Designing a minibinder against a Psychroflexus histidine phosphatase family protein

The target was a histidine phosphatase family protein from Psychroflexus.

Target sequence: MMKTKRLVIIRHGKSSWKDEELEDIERPLKERAFNDAELVTTAYKAGVRHNFTAFTSPAVRAHETSKLIAHQLKDHIKSLKVEDGLYTFSPSTLLDFIKNLPDDIDNVMLFGHNPAITEVVNQIGSEFFQNVPTTGLVEIHFKKSHWSEIDKGETQLFLFPKNLR

Starting binder sequence: QLTREEIRREVSEAVEEYEEQEKAKAKNGLKKTSASEFKKESKALFKALLAASGIEGYTEEEIDDFIDV

All structures and outcomes described here were predicted by computer, and none was measured in an experiment.

1. The R4Y/E16H mutant was predicted to be neutral relative to the starting design. In the binder's first helix, Y4 rested against target Q130, which the arginine had only grazed. H16 kept the glutamate's hydrogen bond to target S90 but lost contact with P91. Farther away, binder F66 gained contacts while D65 lost some, so the changes may have offset one another. Neither edit was kept.

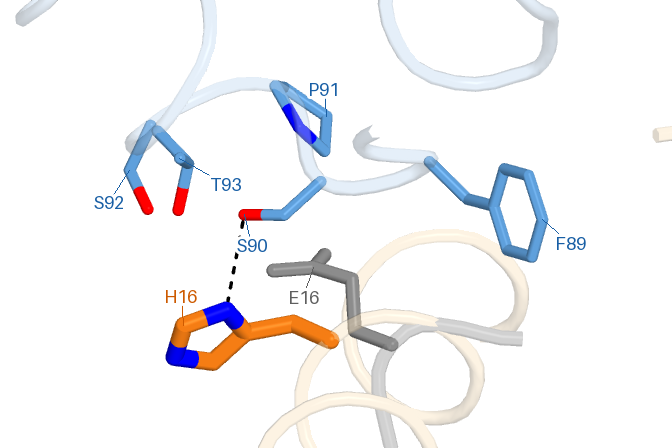
E16H beside target F89, S90 and P91, with the old side chain in gray, the new one in orange and target residues in blue. Only one of the repeated predictions is pictured each time, with dashes for its possible hydrogen bonds; some don't hold up in repeat predictions, and the text doesn't count them.

2. F66N/V69D gave a large predicted loss. F66, in the third helix, had lain against target N131. V69, the binder's last residue, had touched target F89 while its backbone hydrogen-bonded to H12, R61 and H113. The mutant could not be placed reliably on the target. Both edits replaced hydrophobic side chains with polar ones, and this mutant alone could not apportion the damage.

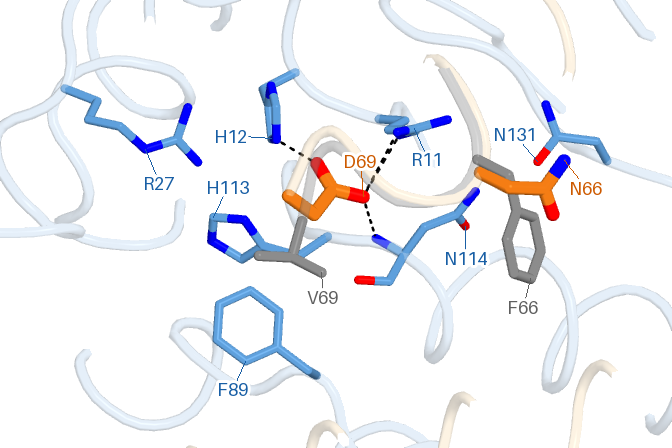
V69D and F66N among target H12, F89, H113 and N131.

3. With K39A, computed binding was essentially unchanged. Position 39, in the second helix, touched target W17 as either lysine or alanine, suggesting that the lysine's length and charge contributed little. The starting sequence remained the best design so far.

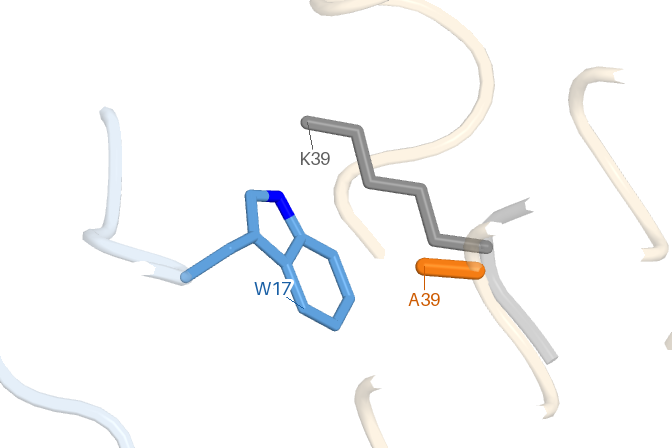
K39A next to target W17.

4. The S36D/Y58F/D65M mutant scored far below the best design so far. In the third helix, D65 had formed a salt bridge with target R11 and hydrogen bonds with N131 and T134, a network that a methionine side chain cannot reproduce. S36D put a negative charge where the second helix met target E20, while loop residue Y58 had scarcely reached Q130. Losing the aspartate and adding repulsion were both plausible causes, but no dependable bound structure emerged to distinguish them.

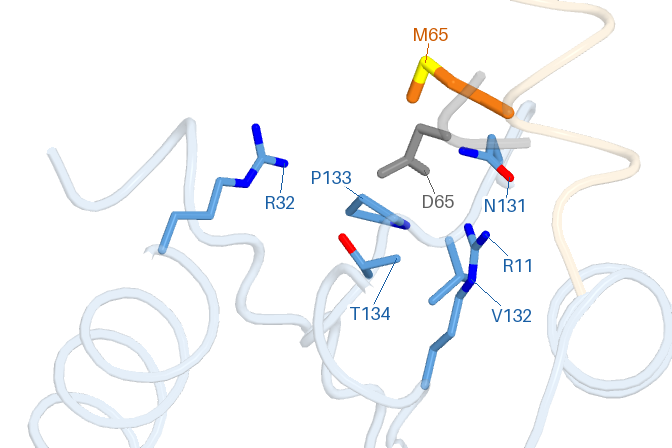
D65M near target R11, N131, P133 and T134.

5. E16W/Y18V left predicted affinity about where it was. W16 gave up the hydrogen bond to target S90 but spread across S90, P91, P115 and E119. The smaller V18 no longer reached target F89, on which the tyrosine had leaned. Added surface at one position of the first helix may have paid for lost surface at the other, and the pair was set aside.

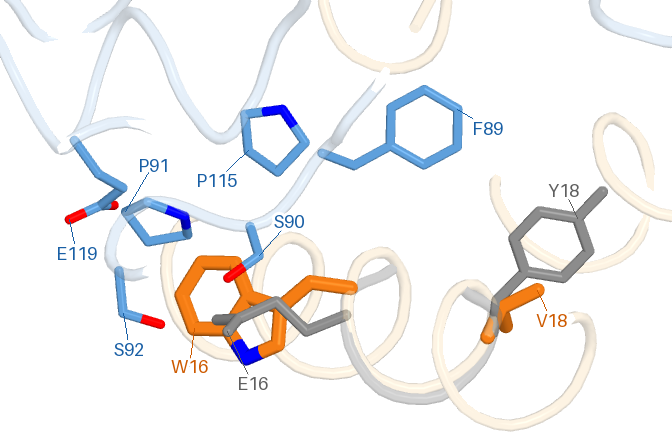
E16W and Y18V with target F89, S90, P91 and P115.

6. Computed binding went down for E16D/Y18K, and the mutant's position on the target was uncertain. Aspartate is shorter than glutamate and may have fallen short of target S90 and P91, while lysine put a charge in place of the ring beside F89. Unlike mutant 5, this pair offered no obvious compensation, although neither edit could be blamed individually.

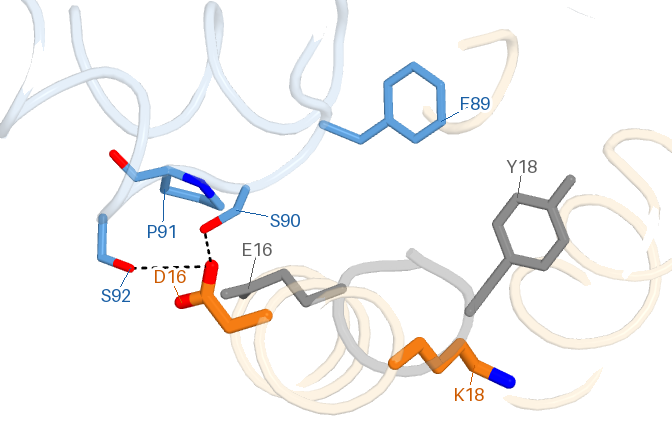
E16D and Y18K near target F89, S90 and P91.

7. E5L/A35I was predicted to be neutral. In the first helix, L5 touched target F128 just as the glutamate had. In the second, I35 kept the alanine's contacts with target W17 and D24 and also reached R27. These positions apparently tolerated more hydrophobic side chains without a net benefit, so neither edit was adopted.

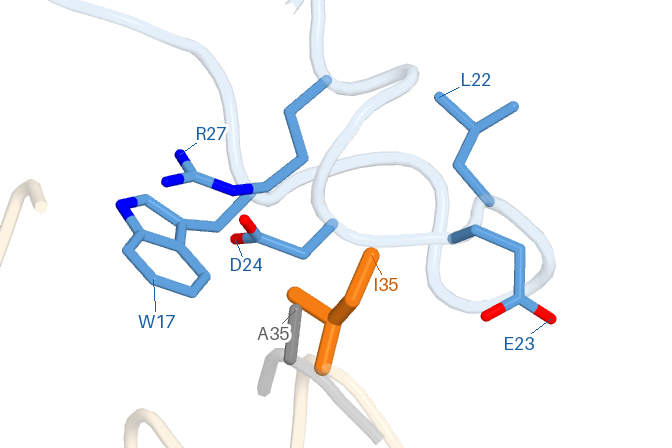
A35I beside target W17, D24 and R27.

8. K39F produced a clear predicted gain. Phenylalanine met the same partner as lysine, target W17, and neighboring binder K40 gained a salt bridge to target E20. Since alanine here had been neutral, simply removing the charge was an unlikely explanation. More probably, an aromatic ring fitted the tryptophan's broad, flat surface better. This mutant became the best design so far.

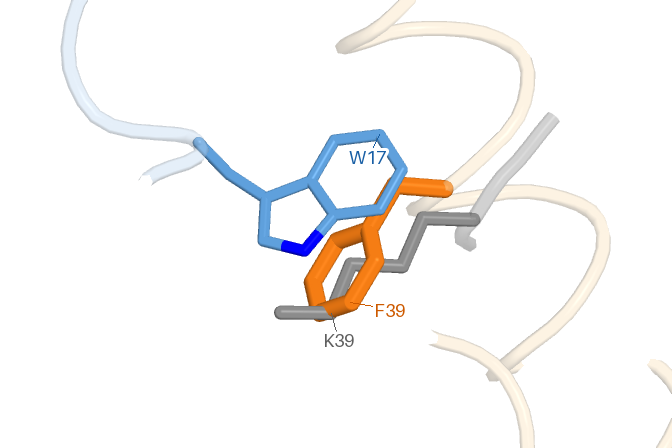
K39F next to target W17.

9. S34T/V69P scored level with the best design so far. Loop position 34 only brushed target E20 with either side chain. P69 kept the contact with target F89 and added W17, while its backbone exchanged a hydrogen bond to R27 for one to H113. Next door, binder D68 gained contact with W17 but loosened its ties to target H12, S15 and T134. The tail seemed to have shifted without improving, and both edits were dropped.

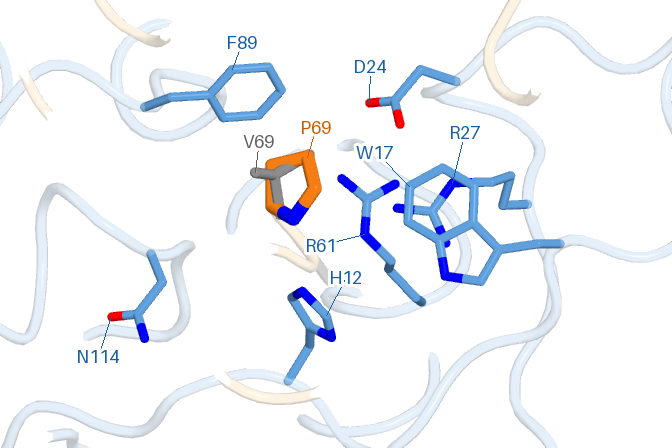
V69P among target H12, W17, R27, R61 and F89.

10. Predicted affinity was higher for L2M/S12N/F39Y. Position 2, at the binder's N-terminus, had no lasting contact before or after. N12, in the first helix, sat against target P115 as the serine had, and Y39 stayed on target W17. Apart from a new contact between binder V69 and target N114, little changed, so the contacts did not explain the improvement. All three edits were carried forward, with no single one earning the credit.

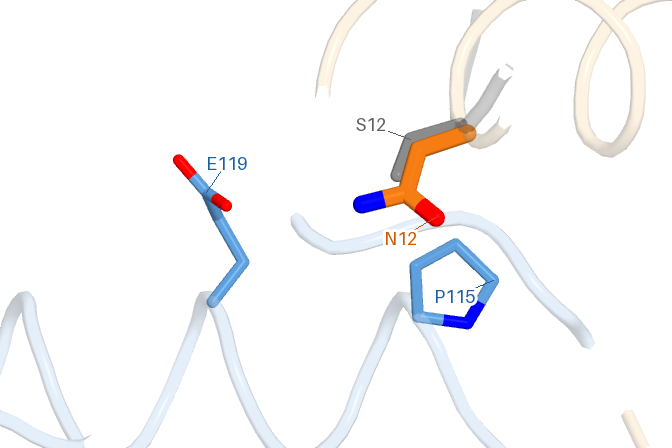
S12N beside target P115 and E119.

11. V69D on its own was predicted to be strongly deleterious, and no reliable binding position was found. The valine had nestled against target F89 and N114, with its backbone hydrogen-bonded to H12, R27 and R61. Those basic neighbors might seem to invite an acid, but their bonds were to the backbone, and the side chain apparently needed to be nonpolar, as both valine and proline are. This edit could therefore have been enough to account for mutant 2.

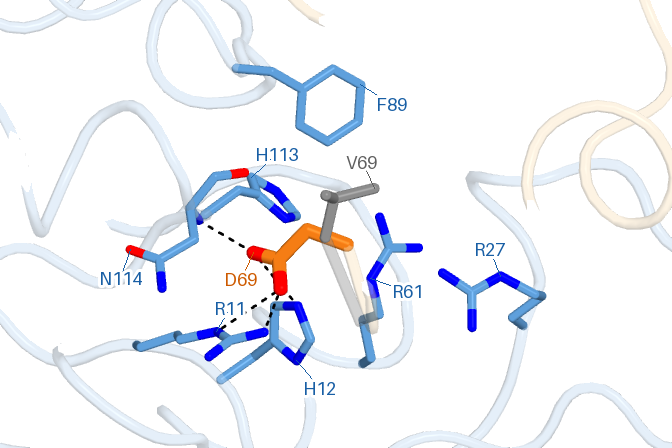
V69D among target H12, R27, R61, F89 and N114.

12. Computed binding went up with R4E/V69P. Position 4 had no persistent target contact as either arginine or glutamate. P69 retained the backbone bonds to target H12, R27 and R61 and touched both W17 and F89, though no longer N114. Binder R9 gained a salt bridge to target E119 and F66 regained N131, while D68 again lost contacts. A rigid, nonpolar ring may suit this aromatic site, but V69P had been neutral in mutant 9, so R4E or the changed background may have mattered. Both edits entered the best design so far.

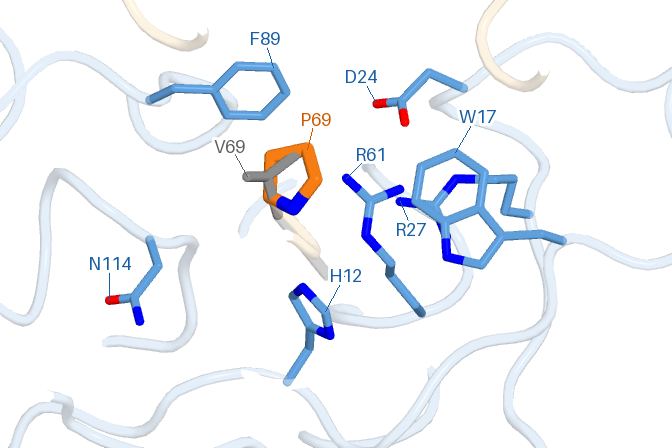
V69P with target H12, W17, R27, R61 and F89.

13. N12Y/S36D/F66A brought a large predicted loss. Y12 kept target P115, reached E119, and hydrogen-bonded to N131 and the backbone of Q130. However, D36 placed its negative charge close to target E20, and A66 lost the phenylalanine's contact with N131. Repulsion and lost packing may have outweighed the new bonds, though a cost from the bulky tyrosine could not be excluded.

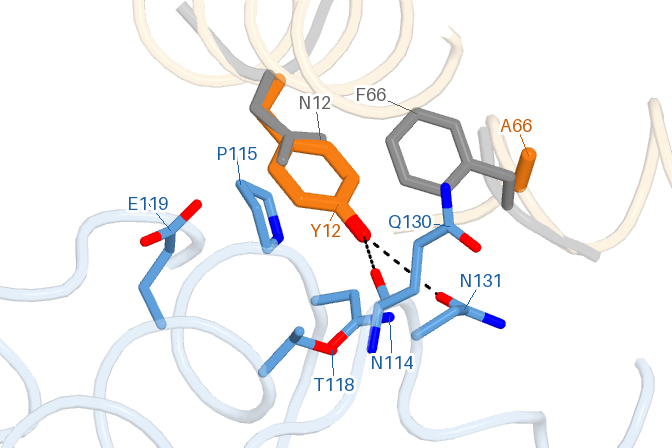
N12Y and F66A near target P115, E119, Q130 and N131.

14. Predicted affinity was much lower for R8E/R9W, both in the first helix. E8 preserved the arginine's hydrogen bond and packing with target Q130, but W9 lost the salt bridge to E119 and found no stable partner. Farther off, binder D65 lost its hydrogen bond to target N131. Removing both positive charges and adding a negative one probably made this stretch a poor match for the acidic E119.

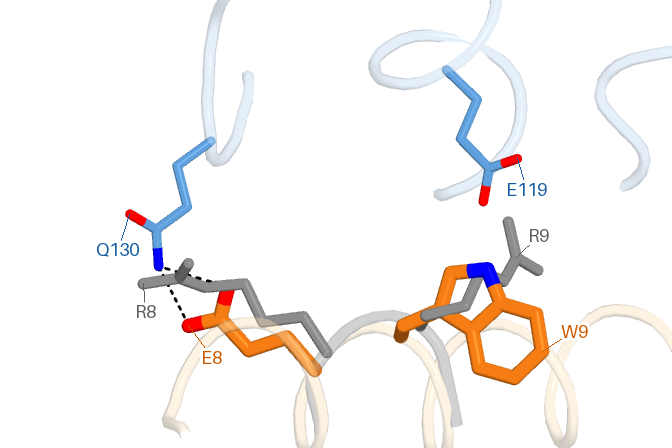
R8E and R9W near target E119 and Q130.

15. S36A was predicted to be neutral and was not kept. Alanine touched target E20 as serine had, so the hydroxyl seemed dispensable. The salt bridge from binder R9 to target E119 also disappeared at no evident cost, suggesting that its loss alone did not explain mutant 14.

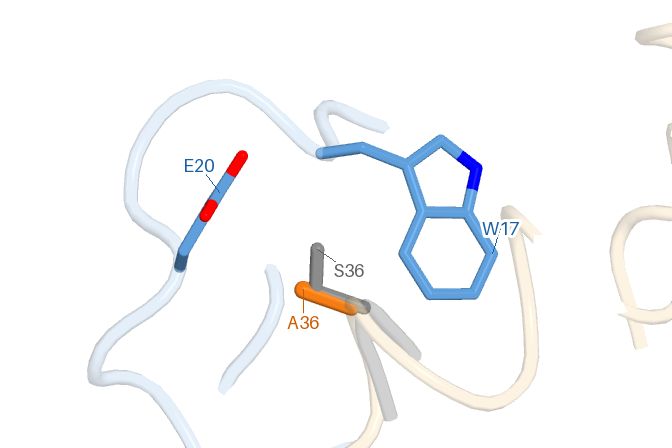
S36A beside target W17 and E20.

16. Y39F made no appreciable difference to computed binding. Either ring lay against target W17, and a new backbone hydrogen bond from binder P69 to target H113 brought no benefit. Tyrosine was retained, but its hydroxyl appeared unimportant, hinting that the gain in mutant 10 owed more to the other edits.

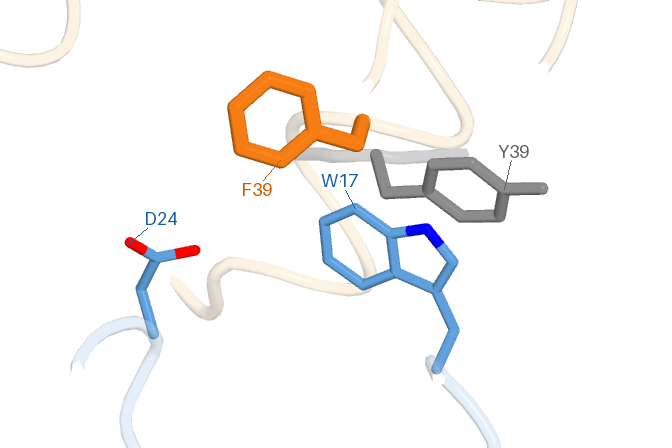
Y39F near target W17 and D24.

17. R9K/V15L/Y39F scored about the same as the best design so far. K9 kept the positive charge but not the salt bridge to target E119. L15, in the first helix, held on to target P115 but lost F89, and F39 stayed on W17. These conservative edits were tolerated together, and none was adopted.

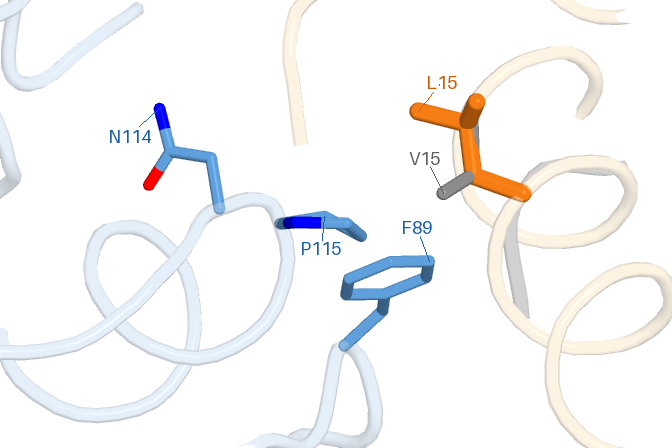
V15L near target F89, N114 and P115.

The best design overall was mutant 12, which carried L2M/R4E/S12N/K39Y/V69P. It scored far above the starting design, and its interface was predicted with confidence.

Final binder sequence: QMTEEEIRREVNEAVEEYEEQEKAKAKNGLKKTSASEFYKESKALFKALLAASGIEGYTEEEIDDFIDP

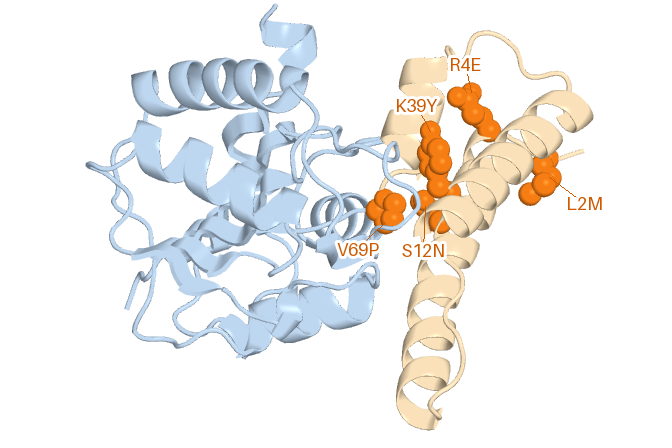
The final complex, with the target in pale blue, the binder in pale orange and side chains that differ from the start as orange spheres.

The predictions favored a binder whose C-terminal end combined polar bonds with nonpolar packing. Position 69 called for valine or proline against target F89, with its backbone bonded to H12, R27 and R61. Binder D65 and D68 supplied acids for target R11 and R27, and E61 paired with R32, although none of these was edited alone. F66, against target N131, also looked worth keeping, on evidence from combined edits only.

In the second helix, the predictions favored an aromatic ring at position 39 against target W17, with phenylalanine and tyrosine about equal. Beside target E20, they accepted a small, uncharged residue at 36, while K40 provided an opposite charge. In the first helix, binder N12, V15 and Y18 covered target P115 and F89, and E19 hydrogen-bonded to T88 and the backbone of F89 and S90. Positive charge around positions 8 and 9 seemed preferable near target E119, even without a fixed salt bridge.

The clearest thing to avoid was aspartate at 69, the only edit shown to cause a large predicted loss by itself. Combined edits also argued against an acid at 36, replacing D65 with methionine, shrinking F66, stripping the positive charge from 8 and 9, and pairing E16D with Y18K.